Side-chain changes in a minibinder against a Tomitella MarR family regulator

The target is a MarR family transcriptional regulator from Tomitella.

Target sequence: MIEAEQAGVILGEMVEIGRAFRTAGRRSRERGLTGTKFSVLQQLRESDTRLTGLAERLELSAPVTSRAVQALECEKLAERNPDPDDARAVRISITEAGLAYLTARERAAVTAFTEHLGEWSPDEAARTIETLRTLRGKLTRAFDDLDTAALRAGDRAGARG

Starting binder sequence: DDLLRYLRAYLAAASRYFEMFFFGDDDDDDDDDDDDEAFEELDRAFDRAEDAFQRAFREYRRELRR

None of these binders has been made or assayed, so every structure and binding effect is computed rather than measured.

1. The binder's Phe22, in the first helix, rests against the target's Ala109 and Phe113. For Phe22 to Val, the model expects binding to fall. The variant cannot be placed reliably on the target. Valine is probably too short to fill the nonpolar space that the ring occupies.

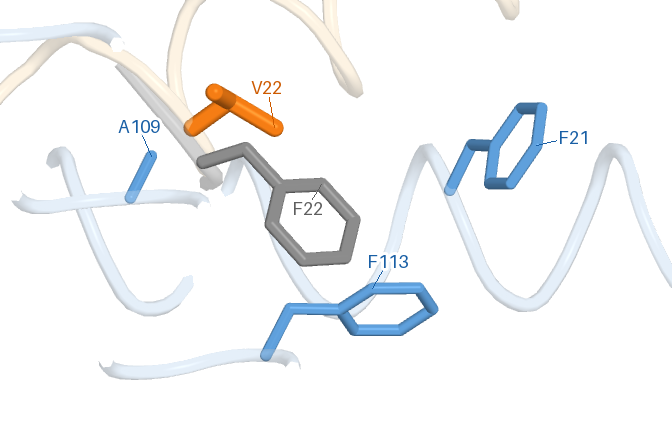
Phe22 to Val beside the target's Phe21, Ala109 and Phe113, with the old side chain gray, the new one orange and target residues blue. Here and below, any dashes link polar atoms that lie close in one sampled model; only those that persist from model to model count as bonds in the text.

2. The binder's Arg16, also in the first helix, hydrogen-bonds to the backbone of the target's Leu58. If Arg16 to Tyr is introduced, binding is predicted to weaken. No dependable complex emerges, but a rigid ring may be a poor substitute for a long, flexible hydrogen-bond donor. The starting design remains the running best.

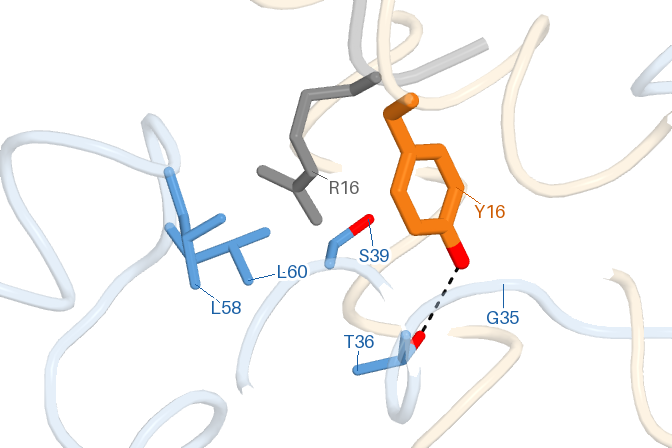
Arg16 to Tyr near the target's Ser39, Leu58 and Leu60.

3. This step combines Ala14 to Glu, Glu41 to Lys and Glu50 to Leu. Ala14 lies against the target's Gly18, while in the second helix Glu41 hydrogen-bonds to the target's Ser61 and Glu50 forms a salt bridge with its Arg19. These swaps are expected to leave a far weaker binder. Its position on the target is uncertain, and crowding at Gly18 or the loss of either polar contact could be responsible.

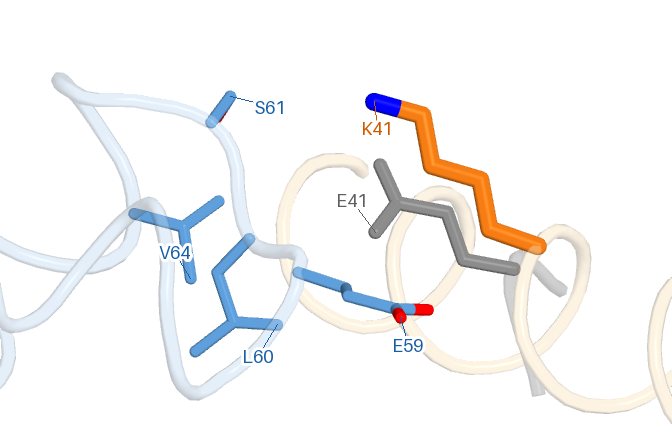
Glu41 to Lys near the target's Glu59, Ser61 and Val64.

4. Near the binder's N-terminus, Leu3 only grazes the target's Leu11. The interaction made by the Leu3 to Val variant is predicted to keep roughly the strength of the running best. Valine makes equally slight contact, so little seems to be at stake. Leucine stays.

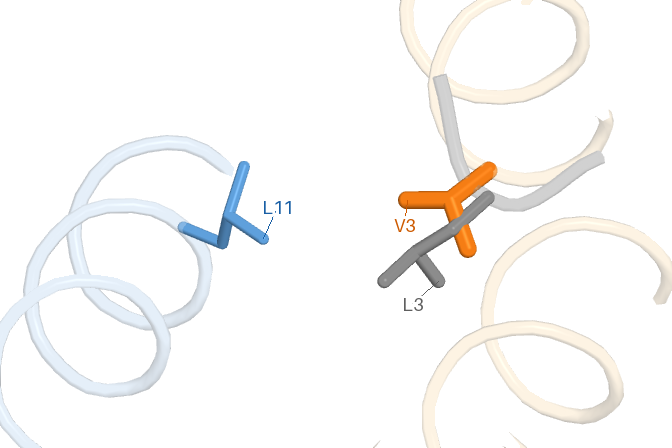
Leu3 to Val beside the target's Leu11.

5. Ala14 to Val alters the residue facing the target's Gly18, and Glu37 to Leu replaces a second-helix residue that touches the target's Val64 and pairs with its Arg67. Computed affinity decreases relative to the running best. The model finds no trustworthy arrangement. Valine may be too bulky for the close approach to glycine, and leucine cannot form the salt bridge, but the effects are not separated.

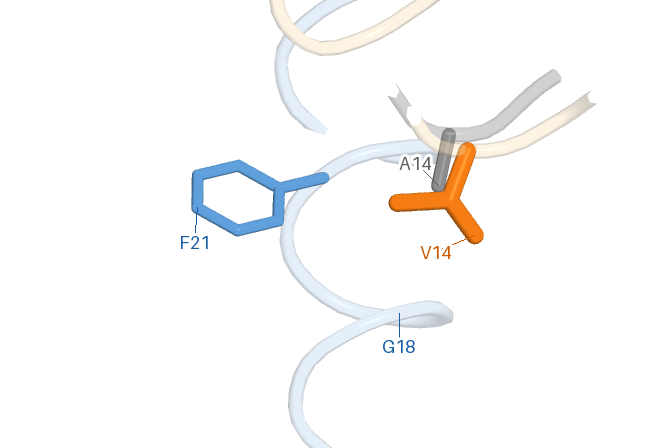
Ala14 to Val near the target's Gly18 and Phe21.

6. Asp1 to Tyr, Phe18 to Ile and Gln54 to Val are made together. The binder's Phe18 leans on the target's Phe21, whereas Asp1 and Gln54 merely brush its Leu146 and Val15, respectively. The model expects binding to fall. With no reliable structure to inspect, the loss cannot be assigned to any one swap.

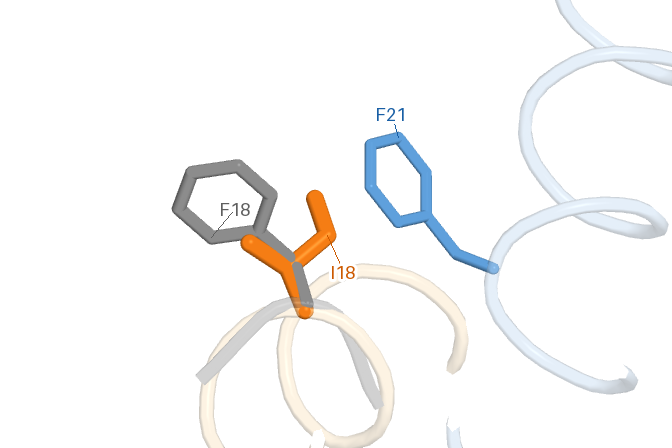
Phe18 to Ile beside the target's Phe21.

7. Early in the binder's second helix, Asp35 touches Thr34 in a target loop. If Asp35 to Glu is introduced, binding is predicted to improve. Glutamate keeps that contact, reaches the target's Arg29 and hydrogen-bonds to its Thr36. Nearby, the binder's Asp32 gains a salt bridge with Arg29, and its Met20 and Asp25 engage the loop further. In this setting, the extra methylene seems to help the acid reach a polar partner. This variant becomes the running best.

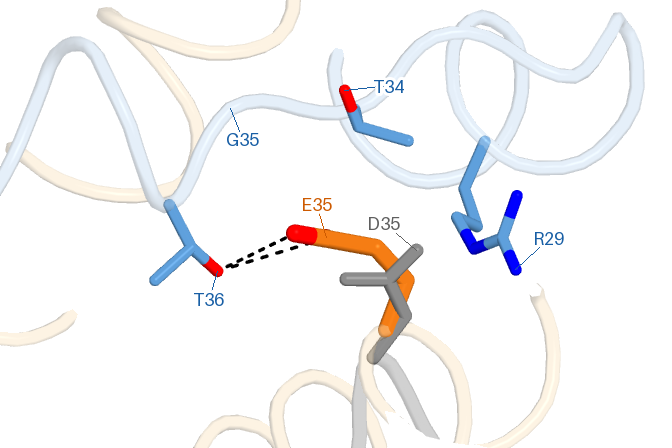
Asp35 to Glu among the target's Arg29, Thr34, Gly35 and Thr36.

8. The binder's Arg8, in the first helix, lies against the target's Phe143 and forms a salt bridge with its Asp147. Swapping Arg8 to Met is expected to leave an about equally good binder. Methionine retains the Phe143 contact without the charge pair, which suggests that the salt bridge is dispensable. The swap is not carried forward.

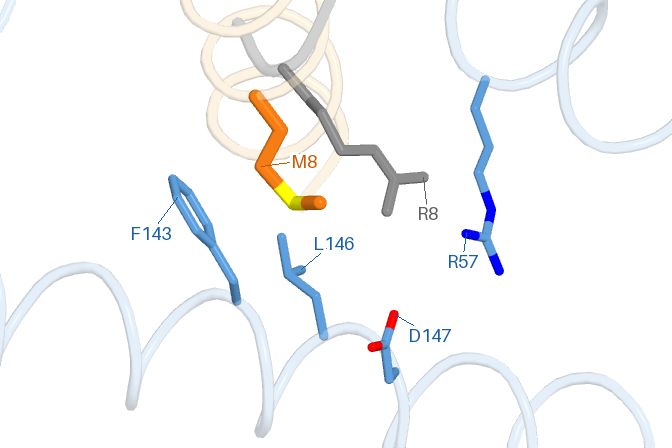
Arg8 to Met near the target's Phe143, Leu146 and Asp147.

9. Met20 to Phe is paired with Glu35 to Asp. Met20, in the first helix, touches the target's Gly25, Arg29, Thr34 and Gly35, while Glu35 contacts Arg29, Thr34 and Thr36. The predicted interaction loses strength against the running best. Phenylalanine keeps only Thr34 and Gly35, aspartate retreats to Thr34, and the binder's Asp32 loses its bridge to Arg29. A looser hold on that arginine may explain the decline, although the reversal of step 7 leaves phenylalanine's share unclear.

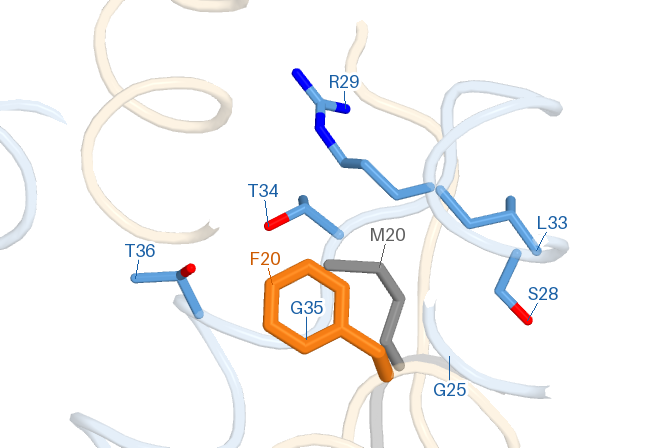
Met20 to Phe near the target's Gly25, Arg29, Thr34 and Gly35.

10. Phe39 to Ile and Ala45 to Tyr both fall in the second helix, where Phe39 meets the target's Arg26 and Arg29 and Ala45 meets its Glu59. Predicted affinity is roughly maintained. Isoleucine keeps only Arg29, and tyrosine still touches Glu59. Either both positions are tolerant or the effects cancel, and neither swap is retained.

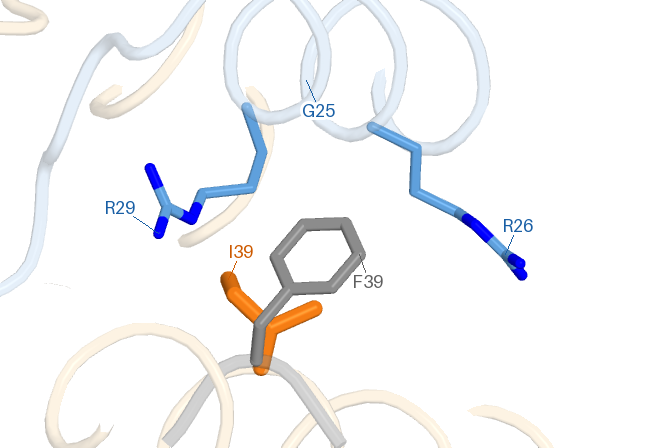
Phe39 to Ile beside the target's Gly25, Arg26 and Arg29.

11. This step makes Tyr10 to Ser, Met20 to Gln and Gly24 to Phe. Tyr10 covers the target's Val15 and Gly18 and hydrogen-bonds to the backbone of Val15 and Arg19. Met20 lies along the target's Gly25, Arg29, Thr34 and Gly35, and Gly24, in the binder's loop, bonds through its backbone to the target's Arg105. The model expects binding to fall sharply. No credible binding mode remains. Serine lacks tyrosine's reach, glutamine makes a nonpolar contact polar, and phenylalanine restricts a flexible backbone, so any of them could contribute.

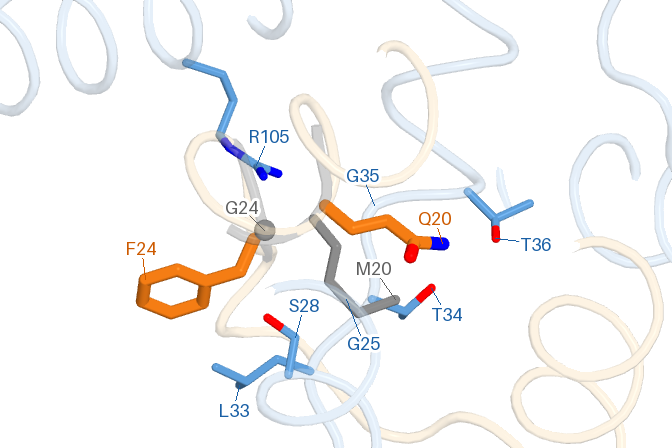
Met20 to Gln and Gly24 to Phe near the target's Gly25, Thr34, Gly35 and Arg105.

12. The binder's Arg8 still contacts the target's Phe143 and Asp147. If Arg8 to Glu is introduced, binding is predicted to weaken. Glutamate touches Phe143 but sets a negative charge beside Asp147, and the bridge from the binder's Asp32 to the target's Arg29 also disappears. Since neutral methionine is tolerated here, repulsion is a likelier cause than the loss of arginine's charge pair.

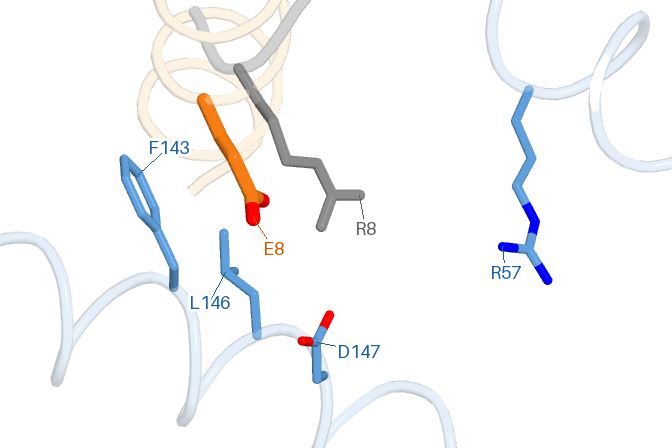
Arg8 to Glu near the target's Phe143, Leu146 and Asp147.

13. Met20 to Tyr, Asp34 to Leu and Phe53 to Tyr come together. Met20 borders the target's Arg29 and the loop at Thr34, while in the second helix Asp34 pairs with the target's Arg67 and Phe53 touches its Val15. The swaps are expected to leave a stronger binder. Tyr20 gives up Gly25 but hydrogen-bonds to the target's Thr36, which phenylalanine's side chain cannot do. Leu34 settles against the target's Val64, Arg67 and Ala68, and Tyr53 stays on Val15. The binder's Asp31 now pairs with Arg67, and its Asp30 with the target's Lys37. Added nonpolar contact with charge pairing preserved plausibly helps, though no swap is isolated. All three enter the running best.

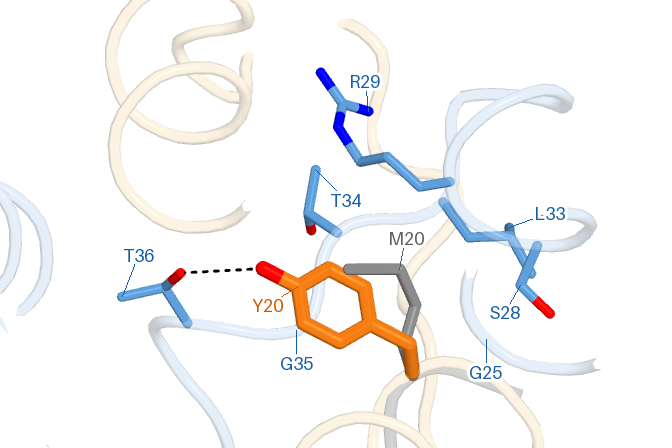
Met20 to Tyr near the target's Arg29, Thr34, Gly35 and Thr36.

14. The binder's Arg16 now hydrogen-bonds to the target's Ser39 as well as the Leu58 backbone. The Arg16 to Ile variant is computed to lose strength against the running best. Isoleucine touches Leu58 but makes neither hydrogen bond. Taken with the tyrosine result, this suggests a need for a long polar donor, so arginine stays.

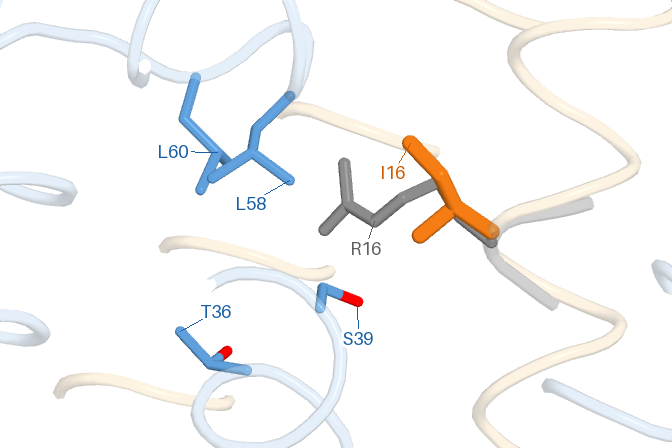
Arg16 to Ile near the target's Ser39 and Leu58.

15. Phe18 to Ala and Tyr53 to Leu shrink side chains that meet the target's Phe21 and Val15, respectively. Predicted affinity increases over the running best. Alanine still touches Phe21, while leucine scarcely reaches Val15. The binder's Phe22 trades the target's Ala109 for its Phe21, and Leu4 and Leu7 gain contact with the target's Ala142 and Leu11. Less bulk may let the first helix seat better, although the swaps are not tested apart. Both join the running best.

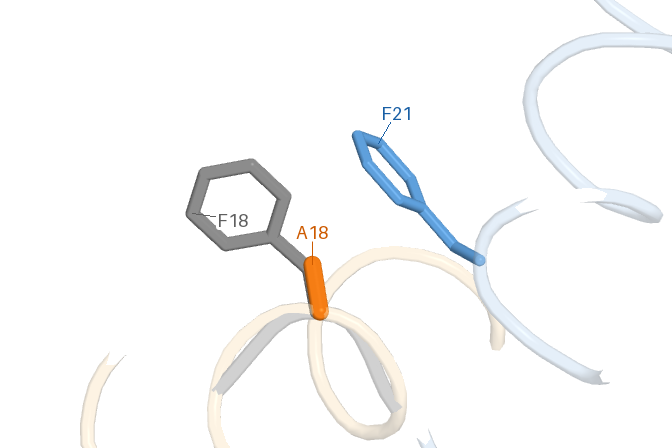
Phe18 to Ala beside the target's Phe21.

16. Leu3 to Met accompanies Glu35 to Asp. Leu3 now rests on the target's Leu11, and Glu35 touches its Arg29 and Thr34 and hydrogen-bonds to Gly35 and Thr36. The model expects binding to hold at about the same level. Methionine only skims Leu11, but aspartate keeps the hydrogen bonds and the Arg29 contact. The shorter acid apparently suffices in this background, so reaching these partners may matter more than length itself. Neither swap is kept.

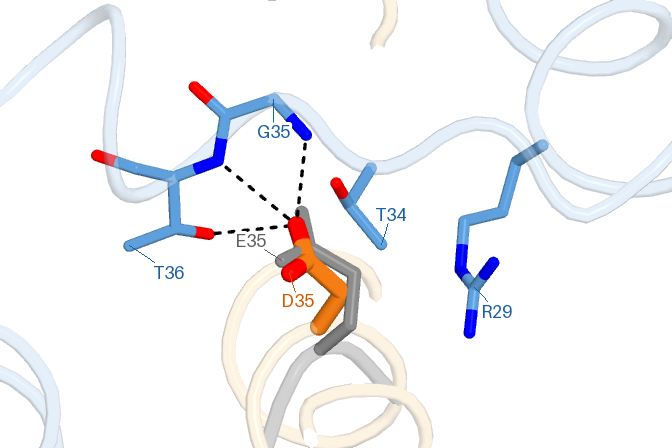
Glu35 to Asp among the target's Arg29, Thr34, Gly35 and Thr36.

The best design overall comes from step 15 and carries Phe18 to Ala, Met20 to Tyr, Asp34 to Leu, Asp35 to Glu and Phe53 to Leu. Its interface is modelled with confidence, and it is predicted to bind far better than the starting design.

Final binder sequence: DDLLRYLRAYLAAASRYAEYFFFGDDDDDDDDDLEDEAFEELDRAFDRAEDALQRAFREYRRELRR

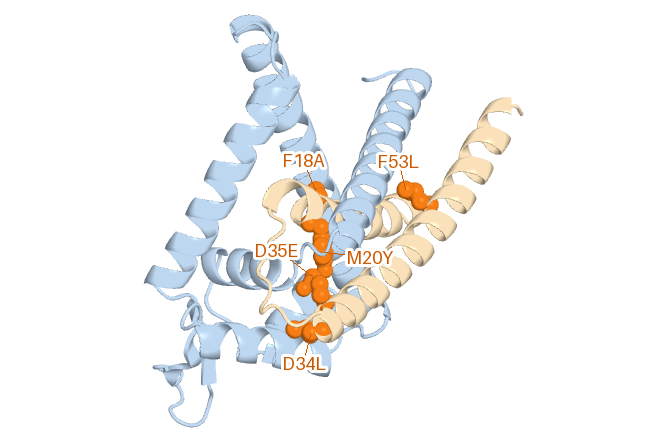
The final complex, with the target pale blue, the binder pale orange and side chains that differ from the start as orange spheres.

The clearest preferences in the predictions are for a large nonpolar ring at binder position 22, against the target's Phe113, arginine at 16, bonding to its Ser39 and Leu58, and an acid at 35 that reaches its Arg29 and Thr36. On the evidence of combined swaps, they also favor tyrosine at 20, leucine at 34 and less bulk at 18 and 53, along with keeping Tyr10, Ala14 and Gly24.

In the final model, the binder's Tyr17 and Phe23 add aromatic contact with the target's Phe21 and Phe38, respectively, and binder acids pair with the target's Arg19, Arg22, Arg26, Arg29, Lys37 and Arg67, though these contacts are not tested individually. Position 3 accepts other nonpolar residues, and position 8 accepts methionine. The predictions argue against an acid at 8, facing the target's Asp147, against valine at 22 or the loss of arginine at 16, and, less certainly, against enlarging Ala14 opposite the target's Gly18.